Client: The target is Sophophora acylphosphatase: MTSQETQTEGERRRVTLPSSTPDKGTPSKKGSEEPNRISNTEFQKRVTSDRSDEPVFSCQFEVFGIVQGVSFRMYTLRRAQKLGVRGWCKNTNENTVKGEIQAHRHSFESMRLWLKHTGSPTSRIDKCIFSETTELSEFTFTNFSIVVD
The starting nanobody is: EVQLVESGGGLVQPGGSLRLSCAASGVTFSPDLMGWFRQAPGKGREFVATHDVFDGTDRTNYADSVKGRFTISRDNAGNSVYLQMNSLRAEDTAVYYCLFINYGAPPSSSSGYYWGQGTQVTVSS

Computed backbone of the complex, before any changes:
Amino acid sequence: MTSQETQTEGERRRVTLPSSTPDKGTPSKKGSEEPNRISNTEFQKRVTSDRSDEPVFSCQFEVFGIVQGVSFRMYTLRRAQKLGVRGWCKNTNENTVKGEIQAHRHSFESMRLWLKHTGSPTSRIDKCIFSETTELSEFTFTNFSIVVD
Amino acid sequence: EVQLVESGGGLVQPGGSLRLSCAASGVTFSPDLMGWFRQAPGKGREFVATHDVFDGTDRTNYADSVKGRFTISRDNAGNSVYLQMNSLRAEDTAVYYCLFINYGAPPSSSSGYYWGQGTQVTVSS
Repeated sequence: MTSQETQTEGERRRVTLPSSTPDKGTPSKKGSEEPNRISNTEFQKRVTSDRSDEPVFSCQFEVFGIVQGVSFRMYTLRRAQKLGVRGWCKNTNENTVKGEIQAHRHSFESMRLWLKHTGSPTSRIDKCIFSETTELSEFTFTNFSIVVD
Repeated sequence: EVQLVESGGGLVQPGGSLRLSCAASGVTFSPDLMGWFRQAPGKGREFVATHDVFDGTDRTNYADSVKGRFTISRDNAGNSVYLQMNSLRAEDTAVYYCLFINYGAPPSSSSGYYWGQGTQVTVSS
């Protein structure tokens, strides 16, 4: 069983984003550490139509500034839930918030705009780095969650 | 078909003011986010301001370079967004674009996320 059959229907679409510069970060994310990530075993066992013709866009992010101790992760979760964005976010030891987002086009673009320019009410965003955007045939997370180490 | 049309650009001296308007046509939904971006010659598109309605509240956000000088607003019908630009500087010279986002739009490659065609603002003595 493979999940690859849906990729043949669509061309990869260039995403129009408010940011003018493509983010080229390649944060290394290995394994299934996030509690809401669909495991490789569970993913491989799926044989039926969780698939959609609508592409899912994915990137990782890291937000710099005054973004810890200002409820940033909580507001990220609330907005992700409303927009249908899946993935995760967490505080780092470098005083940043990082994570991964997956969503259909308009929710994906809306979430990136918020992460880069709005943030939580008391936060100050100095910059936000996005990895290169990839296109997936389906979500690889079940929801959006806050990761605590 | 949703179309966003900016107007109000032009040539103005440093220290002057302009008011940009962006009117949406073909819209069947009130936009959740409306915003302004700009692109100077040879540069990438830069965030200017947004008005974001989410979860029953609204927030405005401004680029640091325009805080205190620019004010974003929208009309009561939600079909138009405005940018009042005061104390203009040469570095504000750019093509200004409006952005409209509808958070509730169906998932598709182009639904719910729209750019205008742009209006030129030139600040020169």

Where does it sit?

Consultant: On a mostly helical surface spanning target Y75 to L83 and H106 to S123. Both chains are numbered sequentially, without antibody numbering. All structures and binding effects here are computed, not measured.

Client: What does D to E at position 55 do? That CDR2 aspartate forms a salt bridge with target R78.

Consultant: Predicted affinity rises, making this the current lead. The bridge persists and the pose shifts, bringing binder R59 against target T118 and binder N61 against target H117. Glutamate's extra reach may allow that adjustment.

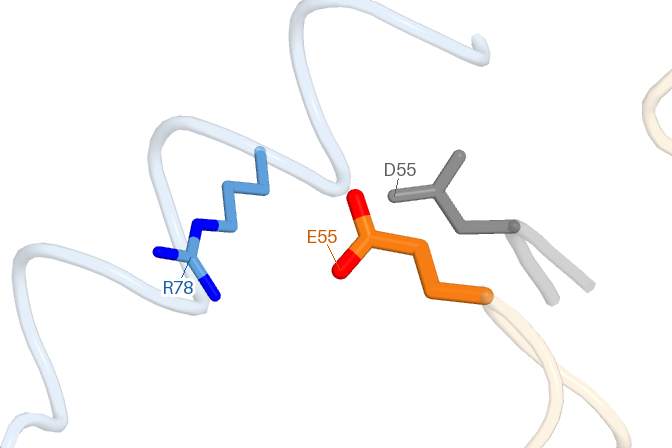
D to E at position 55 beside target R78, with old side chain gray, new orange and target blue. The close-ups each come from a single predicted structure, whose polar contacts are dashed; some don't hold up in repeat predictions, and the text doesn't count them.

Client: And S to N at 109 with Y to L at 113, in CDR3? The serine grazes target H106; the tyrosine packs against H106 and E109.

Consultant: The variant ranks lower. Asparagine hydrogen-bonds to target H106 through backbone, but leucine loses target E109, which may outweigh that gain.

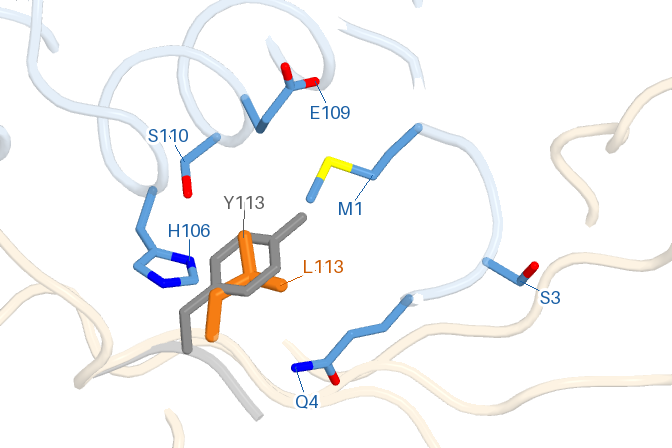
Y to L at position 113, near target H106, E109 and S110.

Client: What about L to Y at 99 with S to A at 109? The old residues lightly touch target L113 and H106, respectively.

Consultant: The predicted effect is strongly negative, and no reliable pose emerges. Tyrosine might be too bulky there, but neither mutation is tested alone.

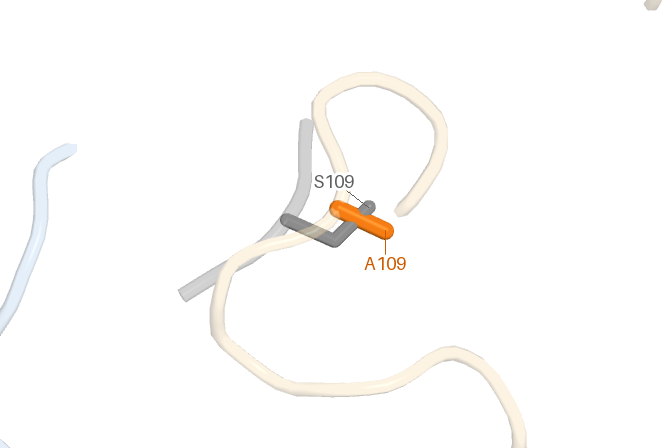
S to A at position 109, with no target residue close enough to draw.

Client: Suppose S goes to E at both 109 and 110, where each serine brushes target H106?

Consultant: Predicted affinity is essentially unchanged, so the current lead stays. Binder E110 forms a salt bridge with target R51 but lies near target E54, so attraction and repulsion may cancel.

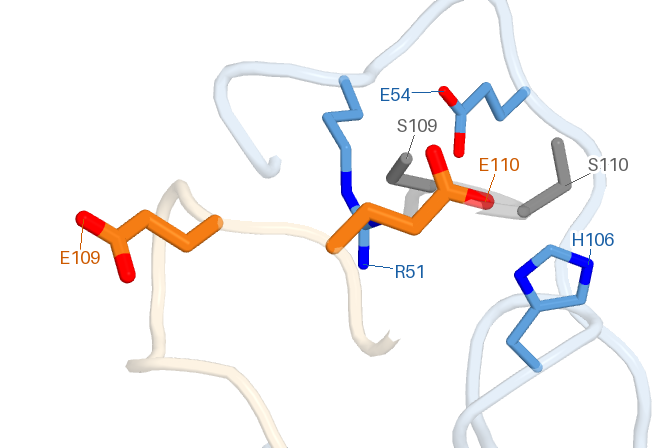
S to E at positions 109 and 110, with target R51, E54 and H106.

Client: How about F to M at 54, P to I at 107, S to E at 109 and Y to W at 113? The CDR2 phenylalanine packs against target R78, R79 and K82; the others touch H104, H106, and H106 plus E109, respectively.

Consultant: The modelled interface deteriorates sharply. Tryptophan gains a hydrogen bond to target S110, but methionine leaves the basic patch for target Y75. Losing the ring is a plausible cause, though not isolated.

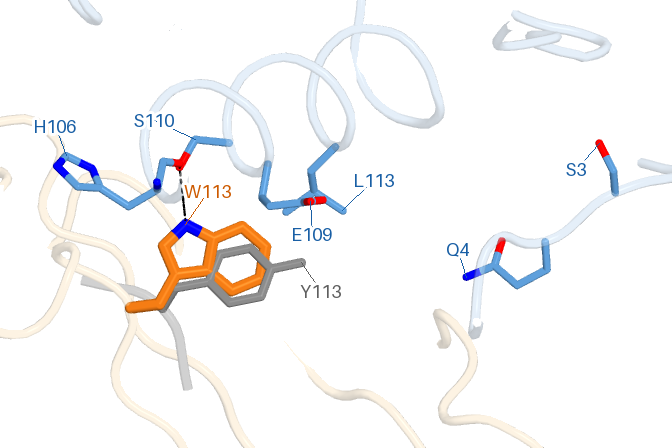
Y to W at position 113, near target H106, E109, S110 and L113.

Client: Then F to L at 54 alone, replacing the ring on that patch?

Consultant: It ranks far lower, with no dependable pose. Hydrophobicity alone seems insufficient: a flat aromatic face can lie along arginine and lysine side chains and attract their charges.

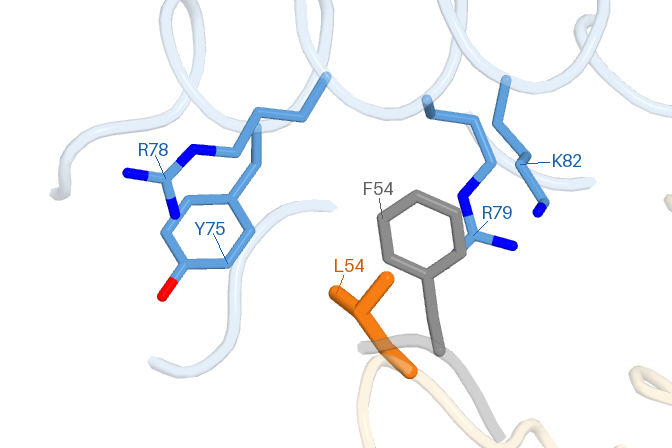
F to L at position 54, with target Y75, R78, R79 and K82.

Client: What of D to Q at 52 with Y to N at 113? The aspartate pairs with target R79, and the tyrosine rests on H106 and E109.

Consultant: Predicted affinity falls steeply, and the binder cannot be placed with confidence. A charge and a broad packing surface disappear together; either could be responsible.

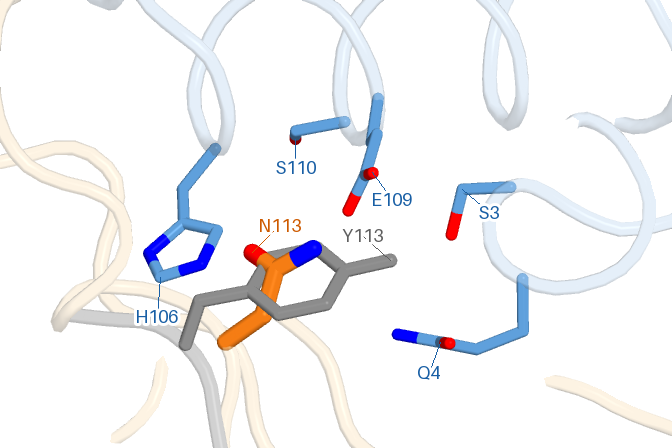
Y to N at position 113, near target H106, E109 and S110.

Client: Consider L to S at 33, T to I at 50, Y to I at 103 and Y to L at 113. The CDR1 leucine packs against target L113, and the threonine has no stable contact. Binder Y103 hydrogen-bonds to target R79 and touches K82 and L83; binder Y113 covers target H106 and E109.

Consultant: The modelled interface improves, and this becomes the current lead. Binder S33 loses contact, while I50 grazes target H117 and T118. Binder I103 packs against target R79, K82 and L83, and binder L113 against target E109, S110 and L113. Compact hydrophobic side chains may seat the helices better, but no single mutation can take the credit.

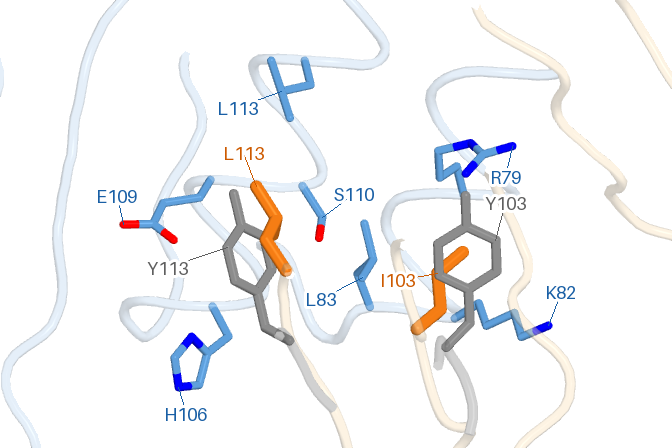
Y to I at position 103 and Y to L at 113, with target R79, K82, L83, E109, S110 and L113.

Client: From there, I to L at 50, F to L at 54, G to S at 112 and L to G at 113? Position 50 skims target H117 and T118, 54 packs on R78 and R79, 112 grazes H106, and 113 covers E109, S110 and L113.

Consultant: This ranks far lower and yields no trustworthy pose. Leucine at 54 could suffice to explain it, given its earlier effect alone.

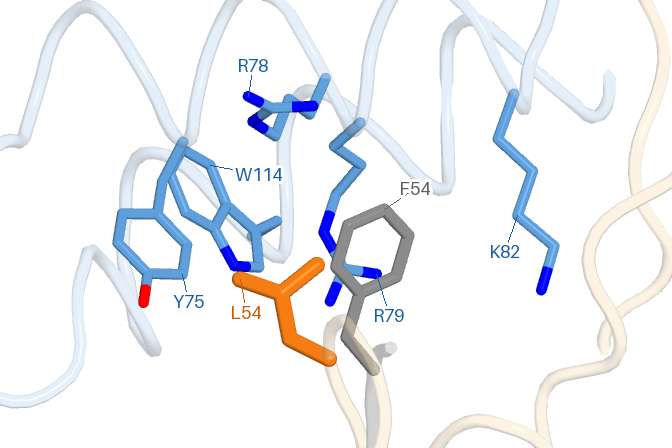
F to L at position 54, near target R78, R79 and K82.

Client: And R to Y at 59? This CDR2 arginine hydrogen-bonds to the backbone of target T118, S120 and S123.

Consultant: The predicted effect is negative. Tyrosine still packs against target T118 and P121, but those bonds vanish. The loop probably needs arginine's flexible reach and hydrogen-bond donors.

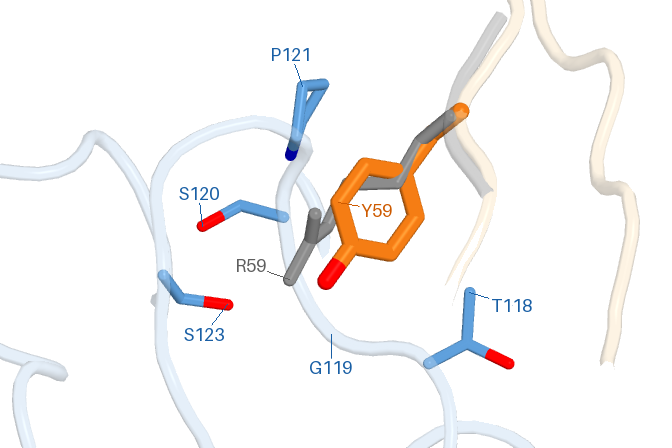
R to Y at position 59, beside the target stretch from T118 to S123.

Client: What happens with V to D at 53 and S to N at 109? Neither old residue has a lasting target contact.

Consultant: Predicted affinity rises, and both mutations enter the current lead. Aspartate makes no steady contact, and asparagine only brushes target L83, G84 and S107. In the shifted pose, binder I50 packs against target T118 and binder T57 against target Y75. The benefit may be indirect, since the mutated residues' contacts explain little.

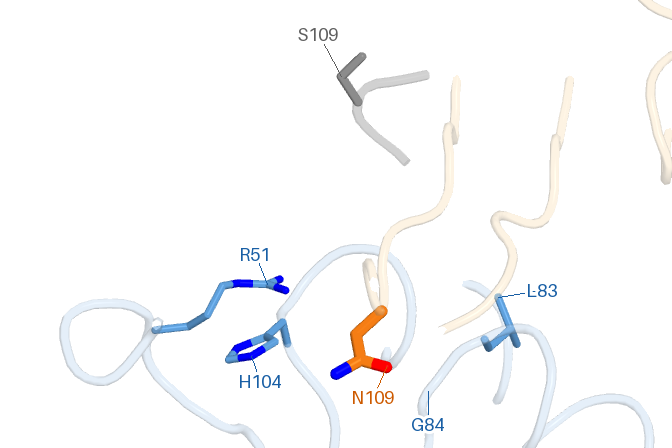
S to N at position 109, with target R51, L83, G84 and H104.

Client: How about S to G at 110 with L to F at 113? The serine skims target L83 and S107; the leucine packs against target E109 and S110.

Consultant: The modelled interface deteriorates. Glycine loses contact, while phenylalanine also reaches target H106 and L113. Elsewhere, binder F37 leaves target H117 and binder I50 leaves target T118, so local gains may cost the overall fit.

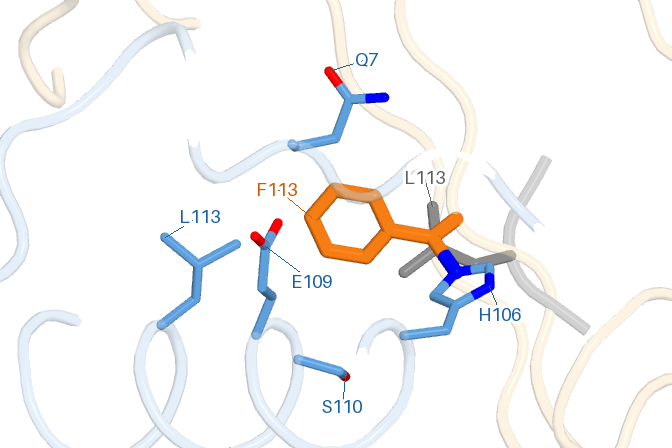
L to F at position 113, near target H106, E109, S110 and L113.

Client: And I to T at 103 with L to M at 113? The isoleucine lies against target R79, K82 and L83, the leucine against target E109 and S110.

Consultant: That variant ranks lower. Threonine hydrogen-bonds to target R79 and methionine keeps leucine's partners, but binder R59 loses its bond to target S120. The new bond may not repay the reduced hydrophobic surface.

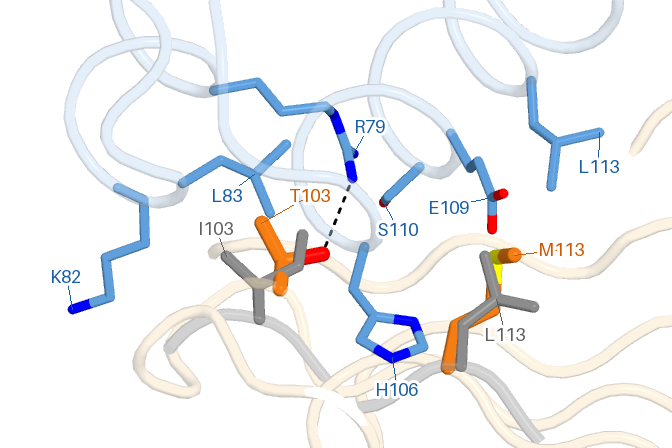
I to T at position 103 and L to M at 113, with target R79, K82, L83, E109 and S110.

Client: What if I goes to K at 103, on that same patch, with S to T at 110, which grazes target L83 and S107?

Consultant: Predicted affinity falls a long way. Lysine only just reaches target K82, and threonine holds no contact. Repulsion from target R79 and K82 is a likely contributor.

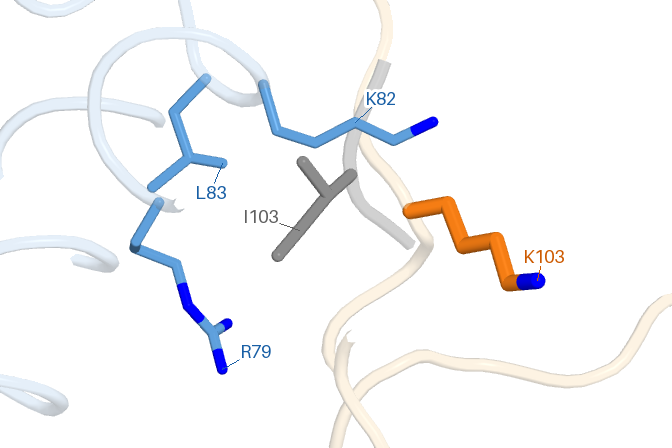
I to K at position 103, facing target R79, K82 and L83.

Client: What about E to D at 55? The glutamate now bridges to both target R78 and K82.

Consultant: The predicted effect is negative. Aspartate keeps only the bridge to R78, presumably because it is shorter, consistent with the earlier comparison.

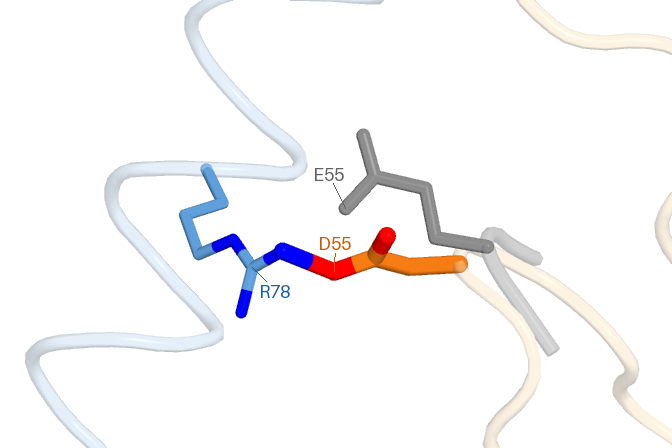
E to D at position 55, beside target R78.

Client: And T to K at 57 with I to V at 101? The threonine packs against target Y75 and P121; the isoleucine brushes target S110 and L113.

Consultant: The modelled interface deteriorates badly. Lysine keeps threonine's partners, valine grazes only target S110, and binder I50 loses target T118. These modest changes don't explain so large a drop.

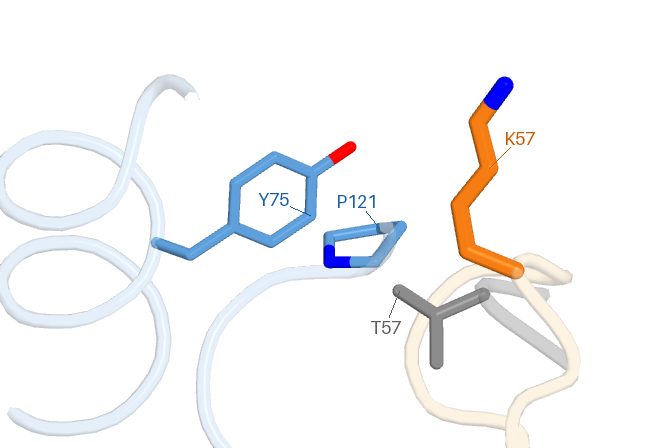
T to K at position 57, with target Y75 and P121.

Client: Which design comes out best?

Consultant: The one carrying S33, I50, D53, E55, I103, N109 and L113. It ranks far higher than the start, with a confidently predicted interface: EVQLVESGGGLVQPGGSLRLSCAASGVTFSPDSMGWFRQAPGKGREFVAIHDDFEGTDRTNYADSVKGRFTISRDNAGNSVYLQMNSLRAEDTAVYYCLFINIGAPPSNSSGLYWGQGTQVTVSS

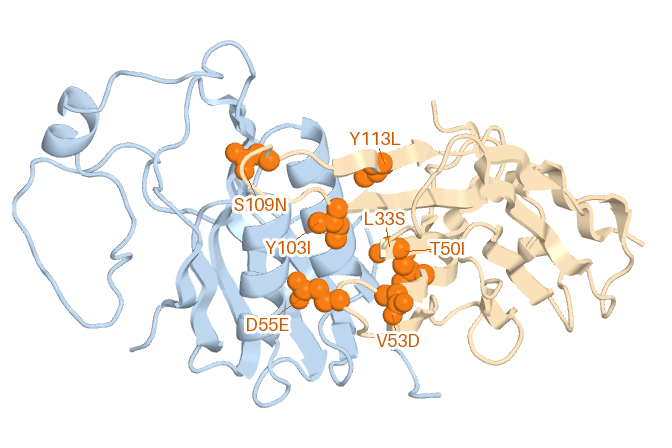
The final complex, target pale blue and binder pale orange, with side chains differing from the start as orange spheres.

Client: So what does this target want?

Consultant: Against the target's basic R78, R79 and K82, the predictions favor an aromatic ring at binder position 54, flanked by acids: D52 and the longer-reaching E55. They favor arginine at 59 for the target backbone from T118 to S123. Binder F37, F47 and I50 cover target L113, H117 and T118. Compact hydrophobic residues appear to suit 103 and 113, though that evidence comes from combined mutations.

Avoid removing the ring at 54, shortening 55 or losing the hydrogen bonds from 59. More tentatively, avoid neutralizing 52 or placing lysine at 57 or 103, and distrust new contacts that come at the expense of existing ones.